Engineer: The target is a nucleoside diphosphate kinase regulator from Myxococcota, possibly a single domain of it: MRANEPAITVTDQDLERLLPILDTNDTPAAEQLDWELRRASVVPHGSVDSDLVTMNADVVYEDLETGEHKTVRVVYPKDANAALGHVSVLAPIGSALLGLRVGQTIEWTVPKGTRRLVVREVHAQR

The starting binder is an antibody Fv, numbered sequentially along each chain: VH: EVQLVQSGAEVKKPGASVKVSCKASGYTFTDYIISWVRQAPGQRLEWMGYIYPESGATKYNEKFTGRVTITRDTSASTAYMELSSLRSEDTAVYYCARETDGLSSDFTSYFDYWGQGTLVTVSS VL: DIQMTQSPSSLSASVGDRVTITCRASQDIYRWLNWYQQKPGKAPKLLLYYAKYLHSGVPSRFSGSGSGTDYTLTISSLQPEDFATYFCQQETNGVITFGGGTKVEIK

Structure prediction before any mutation:
């Protein structure tokens, strides 16, 4: 859960597609993402920088507490596939990554403690 | 098809060390935490520590500080737990278990698959 | 460390009975609590996680509830295969502790 952080940036296309999905989902992750989207900076889909995590992007992130690197693709719920590393935007890690830029850090509290994640690479899908 | 297969039972003298292995299969080894938990006869389960297999980062129960070392070999999909300076009170079944991190699933952590257990008997 | 107090330590019940087992934490654990079943000579088996969610393949007669420090496992209609020891487990700030267990015996 993020606090005292700048607003995330999302594309107008991603926002339009996400809002109906959030309206029908009653989970902690969906509520958090809805809050983030309500205060997000919105940019045109075709003019986004390559370092922004958008829907369907491949993301490499580093967990600063453990030193682990993970690669995931942030997808819509219908496209989730754990075997391929495709994580739903409504899953915890997917909702945390959306709208971040390379070099941005977020903090989340989980049973193992507060975790700091850094976006290291973004590879947007067309 | 997820399996955690542990090394066989061991009999040790006080003061010795024991190293138990845990070979994982049926999933990507570096995607999940491996925790080690023991159970002495008639006693509750006791957490010993865990390892993040990709980085090798560990956390230990302070009750075992200086005596437990958890390692892994990612190419073999195998985790290891070594307990040194054994005492008779260390006689227990030692389990490895796969644990979720809370970042990769469900905002929570739990042990979803367990090894079969390894009996370590410490006797003089 | 967060202490987990589980009660009762044992109980005797008949097939078809409703069984309730409680765990109390020494401080708030934010529903980061799991329930396991263990039969003699076997590794534990996950039943419920995050206080109330059933693990895959676990029968719906198992249910969980609670928040803060007080948590409950309920078996709505005890079956012959449910005679086992049950225990809770919490993890907060990377430190894991287990309850003492509740042995459920046939009577």
């Amino acid at each position: 859960m993020r606090a005292n952080e700048p607003a995330i940036t999302v594309t107008d296309q991603d926002l339009e597609r996400l809002l109906p999905i959030l309206d029908t989902n009653d989970t902690p992750a969906a509520e958090q993402l809805d809050w983030e989207l309500r205060r997000a900076s919105v940019v045109p889909h075709g003019s986004v920088d390559s370092d922004l995590v958008t829907m369907n992007a491949d993301v490499v992130y580093e967990d600063l507490e453990t030193g682990e690197h993970k690669t995931v693709r942030v997808v819509y719920p219908k496209d989730a596939n754990a075997a391929l590393g495709h994580v739903s935007v409504l899953a915890p890690i997917g909702s945390a990554l959306l709208g971040l830029r390379v070099g941005q850090t977020i903090e989340w509290t989980v049973p193992k403690g507060t975790r700091r994640l850094v976006v290291r690479e973004v590879h947007a899908q067309r | 098809e997820v399996q955690l297969v542990q090394s066989g039972a061991e009999v040790k003298k006080p003061g010795a060390s024991v190293k138990v292995s845990c070979k994982a299969s049926g999933y990507t080894f570096t995607d999940y935490i491996i925790s080690w938990v023991r159970q002495a006869p008639g006693q509750r389960l006791e957490w010993m520590g865990y390892i993040y297999p990709e980085s090798g980062a560990t956390k230990y129960n302070e009750k075992f500080t200086g005596r437990v070392t958890i390692t892994r070999d990612t190419s073999a999909s195998t985790a290891y737990m070594e307990l040194s300076s054994l005492r008779s009170e260390d006689t227990a079944v030692y389990y490895c278990a796969r644990e979720t991190d809370g970042l990769s699933s469900d905002f929570t952590s739990y042990f979803d698959y367990w090894g079969q257990g390894t009996l370590v008997t410490v006797s003089s | 460390d967060i202490q987990m107090t589980q009660s009762p330590s044992s109980l005797s019940a008949s097939v078809g009975d409703r069984v309730t087992i409680t765990c109390r934490a020494s401080q708030d654990i934010y529903r980061w609590l799991n329930w396991y079943q263990q039969k003699p000579g076997k590794a534990p088996k996950l039943l419920l996680y995050y206080a109330k969610y059933l693990h895959s393949g676990v029968p719906s007669r198992f249910s969980g509830s609670g928040s803060g420090t007080d948590y409950t496992l309920t078996i709505s209609s005890l079956q012959p295969e449910d005679f086992a020891t049950y225990f809770c487990q919490q993890e907060t700030n990377g430190v894991i502790t287990f309850g003492g267990g509740t042995k459920v015996e046939i009577k």

What does the site look like?

Analyst: The target presents a loop carrying Pro111 and Lys112, with Trp108, Arg115 and Leu117 on flanking strands, and a second stretch from Thr66 to Lys70. CDR-H3 and the VL loops meet the first region, while CDR-H1 and CDR-H2 meet the second. Every structure and binding effect here is computed, not measured.

Engineer: Each candidate faces the reference, meaning the best design so far. How does VH Glu54Met with VH Ser109Arg compare?

Analyst: It is predicted to fall far short. In the reference, VH Glu54 hydrogen-bonds with target Glu68 and His69, and VH Ser109 rests against target Pro111. The candidate has no reliable pose. Lost polar bonding or crowding by arginine could be responsible, but the two are not separated.

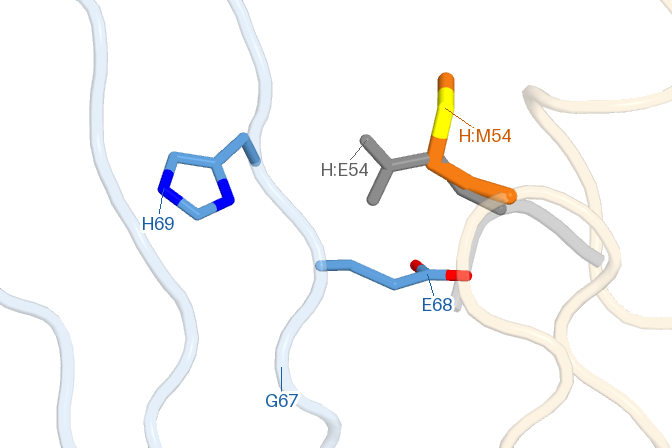
VH Glu54Met, overlaid on the earlier pose by target Gly67, Glu68 and His69, with the old side chain gray, the new one orange and the target blue. The close-ups each come from a single predicted structure, whose polar contacts are dashed; the description keeps to bonds found in a majority of the models.

Engineer: How does VL Glu91Phe change predicted affinity?

Analyst: It probably lowers it sharply. VL Glu91 lies against target Pro111 and Lys112 and forms a salt bridge with the lysine. Phenylalanine cannot pair with that charge, which may be why the model finds no convincing pose.

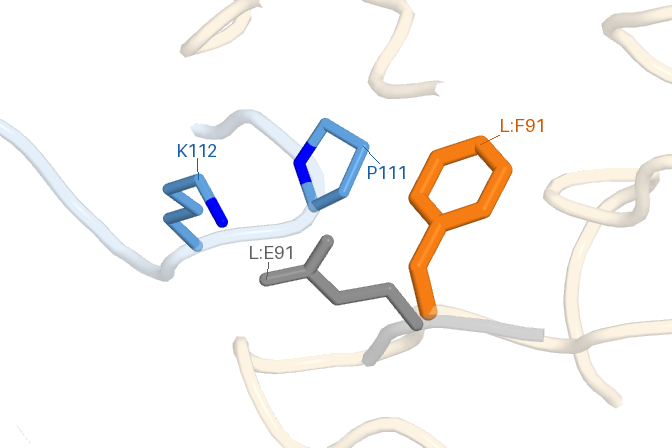
VL Glu91Phe, overlaid on the earlier pose by target Pro111 and Lys112.

Engineer: True or false: VH Pro53Lys with VL Trp32Leu makes a weaker binder in the model.

Analyst: True, predicted binding weakens. VH Pro53 only grazes target Glu68, whereas VL Trp32 covers target Thr109, Val110 and Pro111. The new pose is uncertain, and neither mutation can be blamed alone.

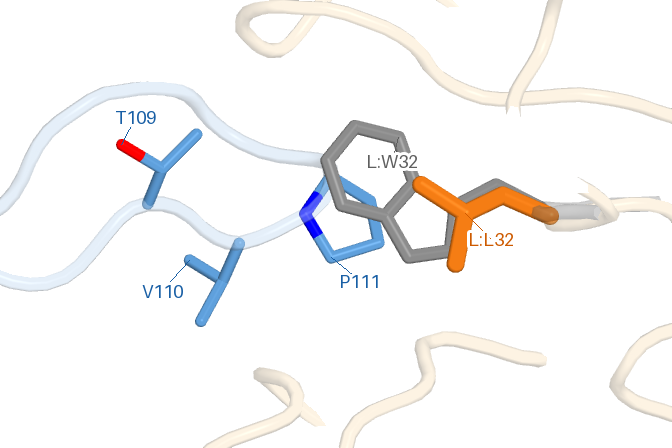
VL Trp32Leu, overlaid on the earlier pose by target Thr109, Val110 and Pro111.

Engineer: Before I put VL Tyr53Phe on the order sheet, is it expected to hurt binding?

Analyst: No, it is predicted to be essentially neutral. The tyrosine has no persistent contact, and the phenylalanine touches target Pro28. That peripheral contact seems to add little, so the starting design remains the reference.

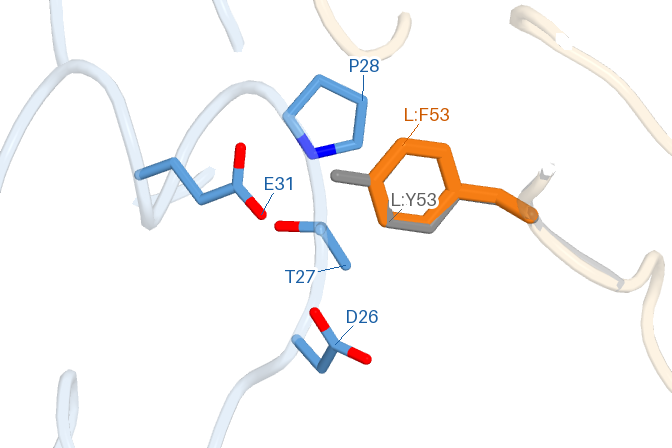
VL Tyr53Phe near target Asp26, Thr27, Pro28 and Glu31, with the old binder overlaid on the new pose.

Engineer: Where does VL Glu91Tyr stand against the reference?

Analyst: Far below it in predicted affinity, and without a dependable pose. Tyrosine offers a hydroxyl, but that apparently cannot replace a compact, charged partner for target Lys112.

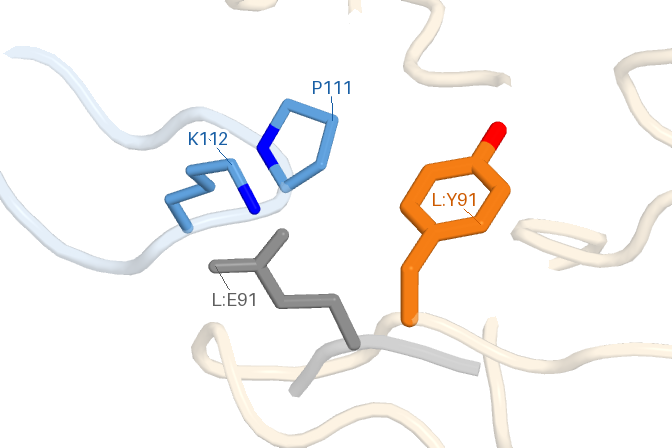
VL Glu91Tyr beside target Pro111 and Lys112.

Engineer: What do VH Leu103Ile and VL Glu91Trp together do to affinity?

Analyst: They are predicted to lower it greatly. VH Leu103 normally sits against target Trp108, Arg115 and Leu117, and the candidate's own contacts are unresolved. Another aromatic in place of VL Glu91 could account for the drop, so this says little about the isoleucine.

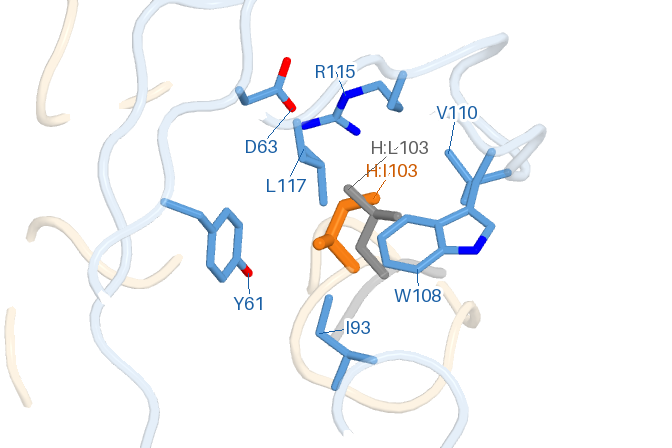
VH Leu103Ile among target Tyr61, Asp63, Ile93, Trp108, Val110, Arg115 and Leu117.

Engineer: True or false: VL Gly94Thr weakens predicted binding.

Analyst: True, the modelled binding is weaker. VL Gly94 makes a backbone-to-backbone hydrogen bond with target Pro111. No firm pose emerges for threonine, but its branched side chain may disfavor the loop shape that bond needs.

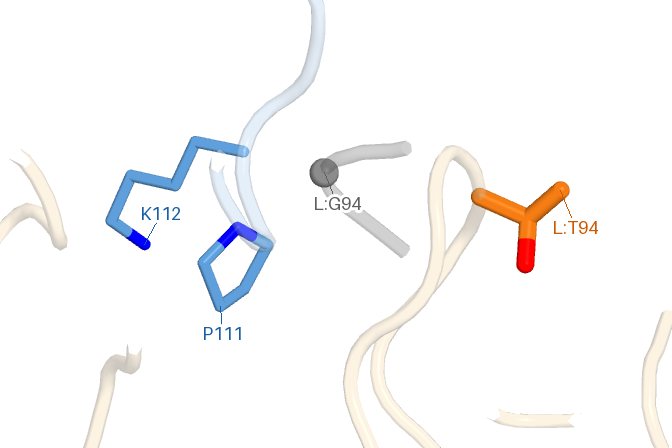
VL Gly94Thr, overlaid on the earlier pose by target Pro111 and Lys112.

Engineer: Would ordering VH Ser104Leu with VL Trp32Thr cost any predicted binding?

Analyst: No, the pair is predicted to help, and it becomes the reference. VH Ser104 has no lasting contact, whereas leucine reaches target Val72 and Ile93. VL Thr32 gives up the tryptophan's broad coverage and just brushes target Pro111, while VH Ser55 gains a hydrogen bond to target Glu68. Covering hydrophobic surface with leucine is a plausible source of the gain, though neither mutation is tested alone.

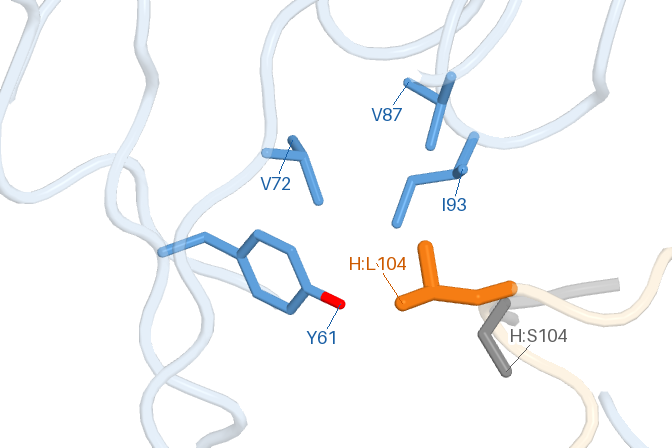
VH Ser104Leu near target Tyr61, Val72, Val87 and Ile93.

Engineer: How does VH Leu103Trp compare with this new reference?

Analyst: Its predicted affinity is much lower. Tryptophan keeps target Trp108, Arg115 and Leu117, and trades Val110 for Ile93. Elsewhere, VH Thr30 and VH Ser55 lose backbone hydrogen bonds to target Lys70 and Glu68, and VH Glu54 stops packing against target His69. The large ring may shift the antibody enough to loosen that side.

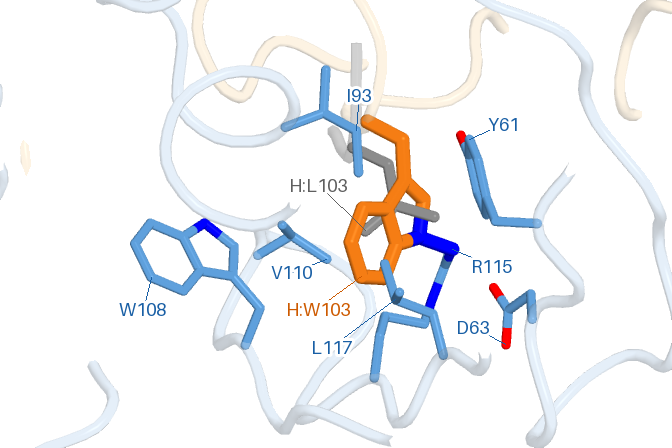
VH Leu103Trp among target Tyr61, Asp63, Ile93, Trp108, Val110, Arg115 and Leu117.

Engineer: How do VH Pro53Gly and VH Phe107Ile change affinity?

Analyst: The prediction is a steep fall, with no trustworthy pose. VH Phe107 lies against target Pro92 and Trp108, where isoleucine would offer less flat surface. VH Pro53 hardly meets the target, but glycine could make CDR-H2 floppier. Either might contribute.

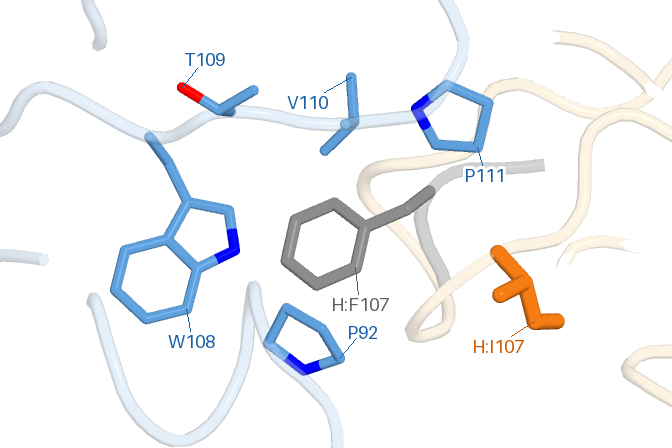
VH Phe107Ile near target Pro92, Trp108, Thr109, Val110 and Pro111.

Engineer: True or false: VH Glu54Tyr with VL Asn93Asp is a weaker binder in the model.

Analyst: True, it is predicted to be weaker. VL Asp93 preserves the backbone bond to target Pro111. VH Tyr54 still touches target Glu68 but loses the hydrogen bonds to it and His69. The VH Thr30 bond to target Lys70 and the VH Leu104 contact with target Val72 also go. Those losses may outweigh relieving the repulsion between the two glutamates, though the aspartate could play a part.

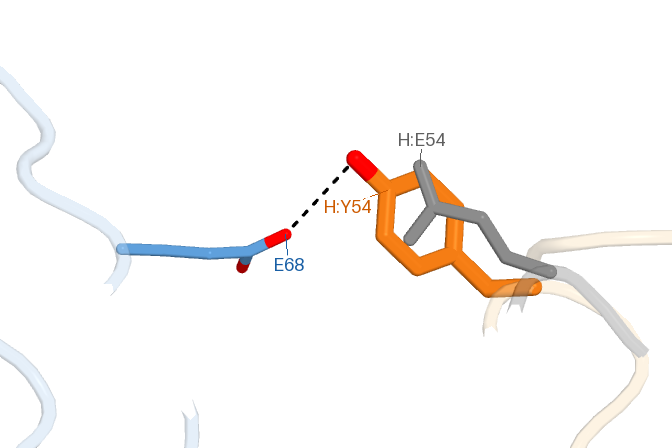
VH Glu54Tyr beside target Glu68, with the old binder overlaid on the new pose.

Engineer: If VH Tyr50Leu with VH Tyr52Phe goes on the order sheet, does binding suffer?

Analyst: Yes, severely, according to the prediction. VH Tyr50 rests against target Lys112, and VH Tyr52 against target Thr66 and Glu68. The candidate drops one ring and both hydroxyls, and its pose is too uncertain to show which loss matters.

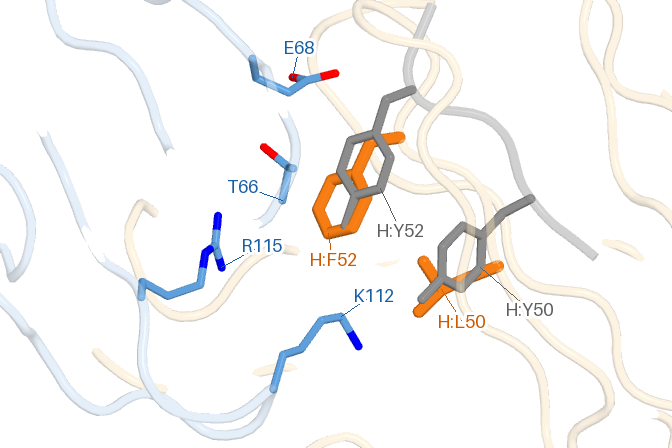
VH Tyr50Leu and VH Tyr52Phe near target Thr66, Glu68, Lys112 and Arg115.

Engineer: How does VH Leu103Ile by itself compare with the reference?

Analyst: It is predicted to outperform it by a wide margin, and becomes the reference. Isoleucine keeps target Trp108, Arg115 and Leu117, and exchanges Val110 for Tyr61. It has leucine's size but branches nearer the backbone, so the gain probably comes from shape. Its earlier pairing with VL Glu91Trp may have masked that benefit, although the background also differs.

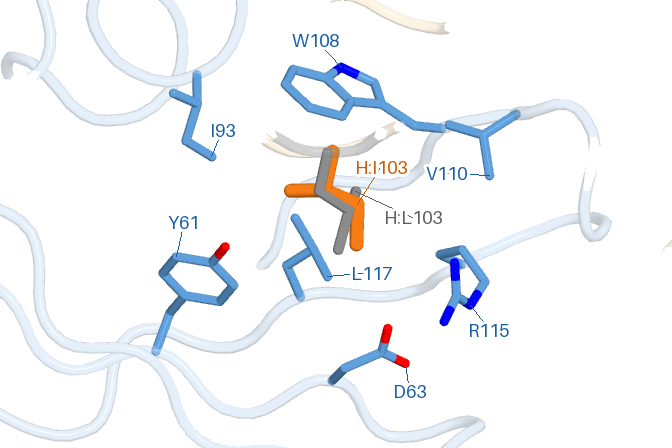
VH Leu103Ile among target Tyr61, Asp63, Ile93, Trp108, Val110, Arg115 and Leu117.

Engineer: What happens to affinity with VH Gly102Phe and VH Asp106Glu?

Analyst: It is expected to drop substantially. VH Gly102 only skims target Val110, while phenylalanine packs against it and Trp108. VH Glu106 largely loses the aspartate's contact with target Pro92. New contacts appear elsewhere, including VH Ile103 with target Ile93, but VH Asp101 loses its salt bridge to target Arg115 and VH Glu99 stops packing against target Lys112. The pair seems to rearrange CDR-H3, buying hydrophobic contact at the expense of charge pairing.

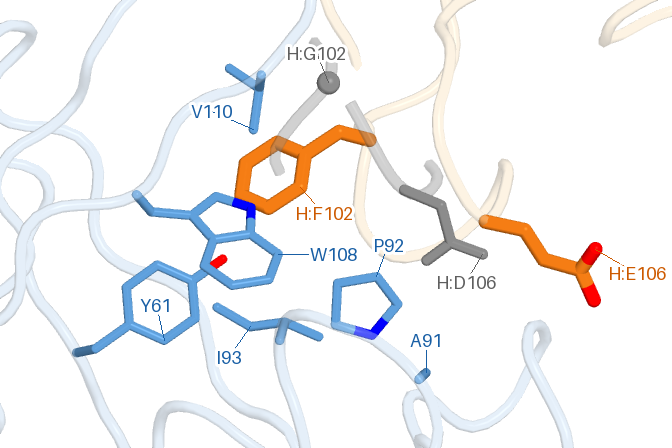
VH Gly102Phe and VH Asp106Glu near target Tyr61, Ala91, Pro92, Ile93, Trp108 and Val110.

Engineer: True or false: VL Glu91Asp weakens modelled binding.

Analyst: True, it is predicted to bind less well. Aspartate retains the salt bridge to target Lys112 but no longer packs against it or Pro111. Together with the aromatic variants, this suggests that the position needs both negative charge and glutamate's reach.

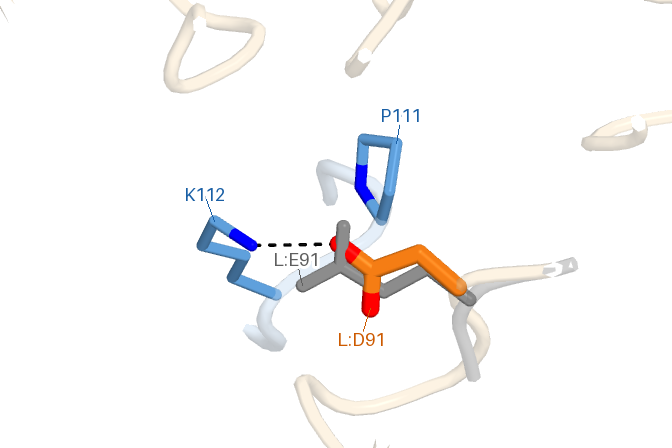
VL Glu91Asp beside target Pro111 and Lys112.

Engineer: Before I order VH Gly56Ser, is it expected to hurt?

Analyst: No, predicted binding barely shifts. Glycine's faint contact with target Glu68 disappears, as does the packing of VH Glu54 against target His69. Serine makes no stable contact of its own, and the reference stays.

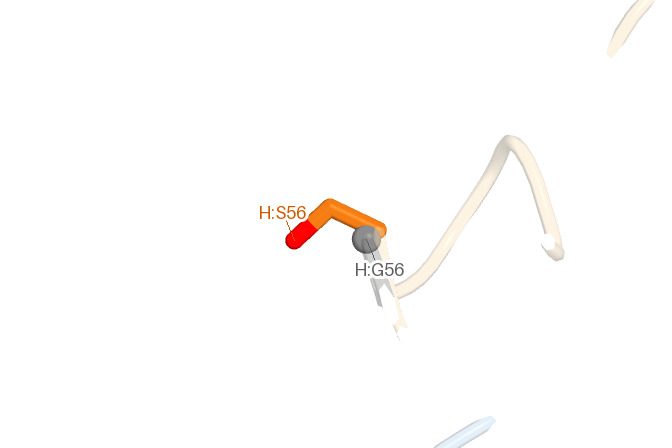
VH Gly56Ser, with no target residue close enough to be drawn.

Engineer: Which design is best overall?

Analyst: The one carrying VH Leu103Ile, VH Ser104Leu and VL Trp32Thr. It has a confidently modelled interface and is predicted to bind far better than the start.

Its sequence is: VH: EVQLVQSGAEVKKPGASVKVSCKASGYTFTDYIISWVRQAPGQRLEWMGYIYPESGATKYNEKFTGRVTITRDTSASTAYMELSSLRSEDTAVYYCARETDGILSDFTSYFDYWGQGTLVTVSS VL: DIQMTQSPSSLSASVGDRVTITCRASQDIYRTLNWYQQKPGKAPKLLLYYAKYLHSGVPSRFSGSGSGTDYTLTISSLQPEDFATYFCQQETNGVITFGGGTKVEIK

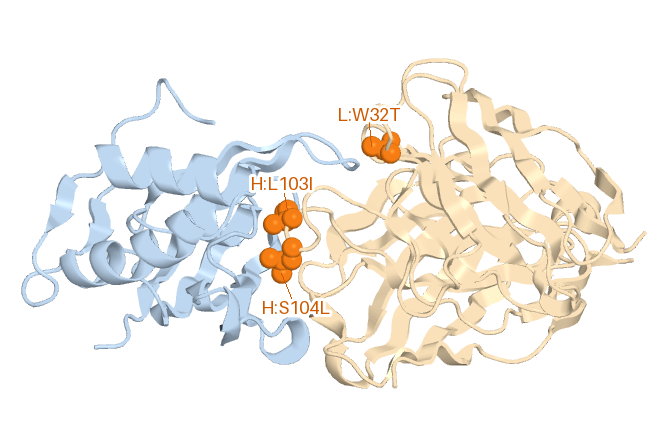
The final complex, with the target pale blue, the binder pale orange and side chains that differ from the start as orange spheres.

Engineer: What does this target want from a binder?

Analyst: The predictions favor medium-sized aliphatic side chains in CDR-H3: VH Ile103 against target Tyr61, Trp108 and Leu117, and VH Leu104 against target Val72 and Ile93. They also favor acidic partners for the target's basic residues, with VL Glu91 and VH Glu99 at Lys112 and VH Asp101 at Arg115. VL Gly94 is best kept for its backbone bond to target Pro111.

On weaker evidence from paired mutations, they support keeping the aromatics VH Tyr50, Tyr52 and Phe107, and the hydrogen bonding of VH Glu54 along target Glu68 and His69. They argue against aromatics or a shorter acid at VL 91, tryptophan at VH 103, and added bulk that gains local contact while disturbing the polar bonds elsewhere.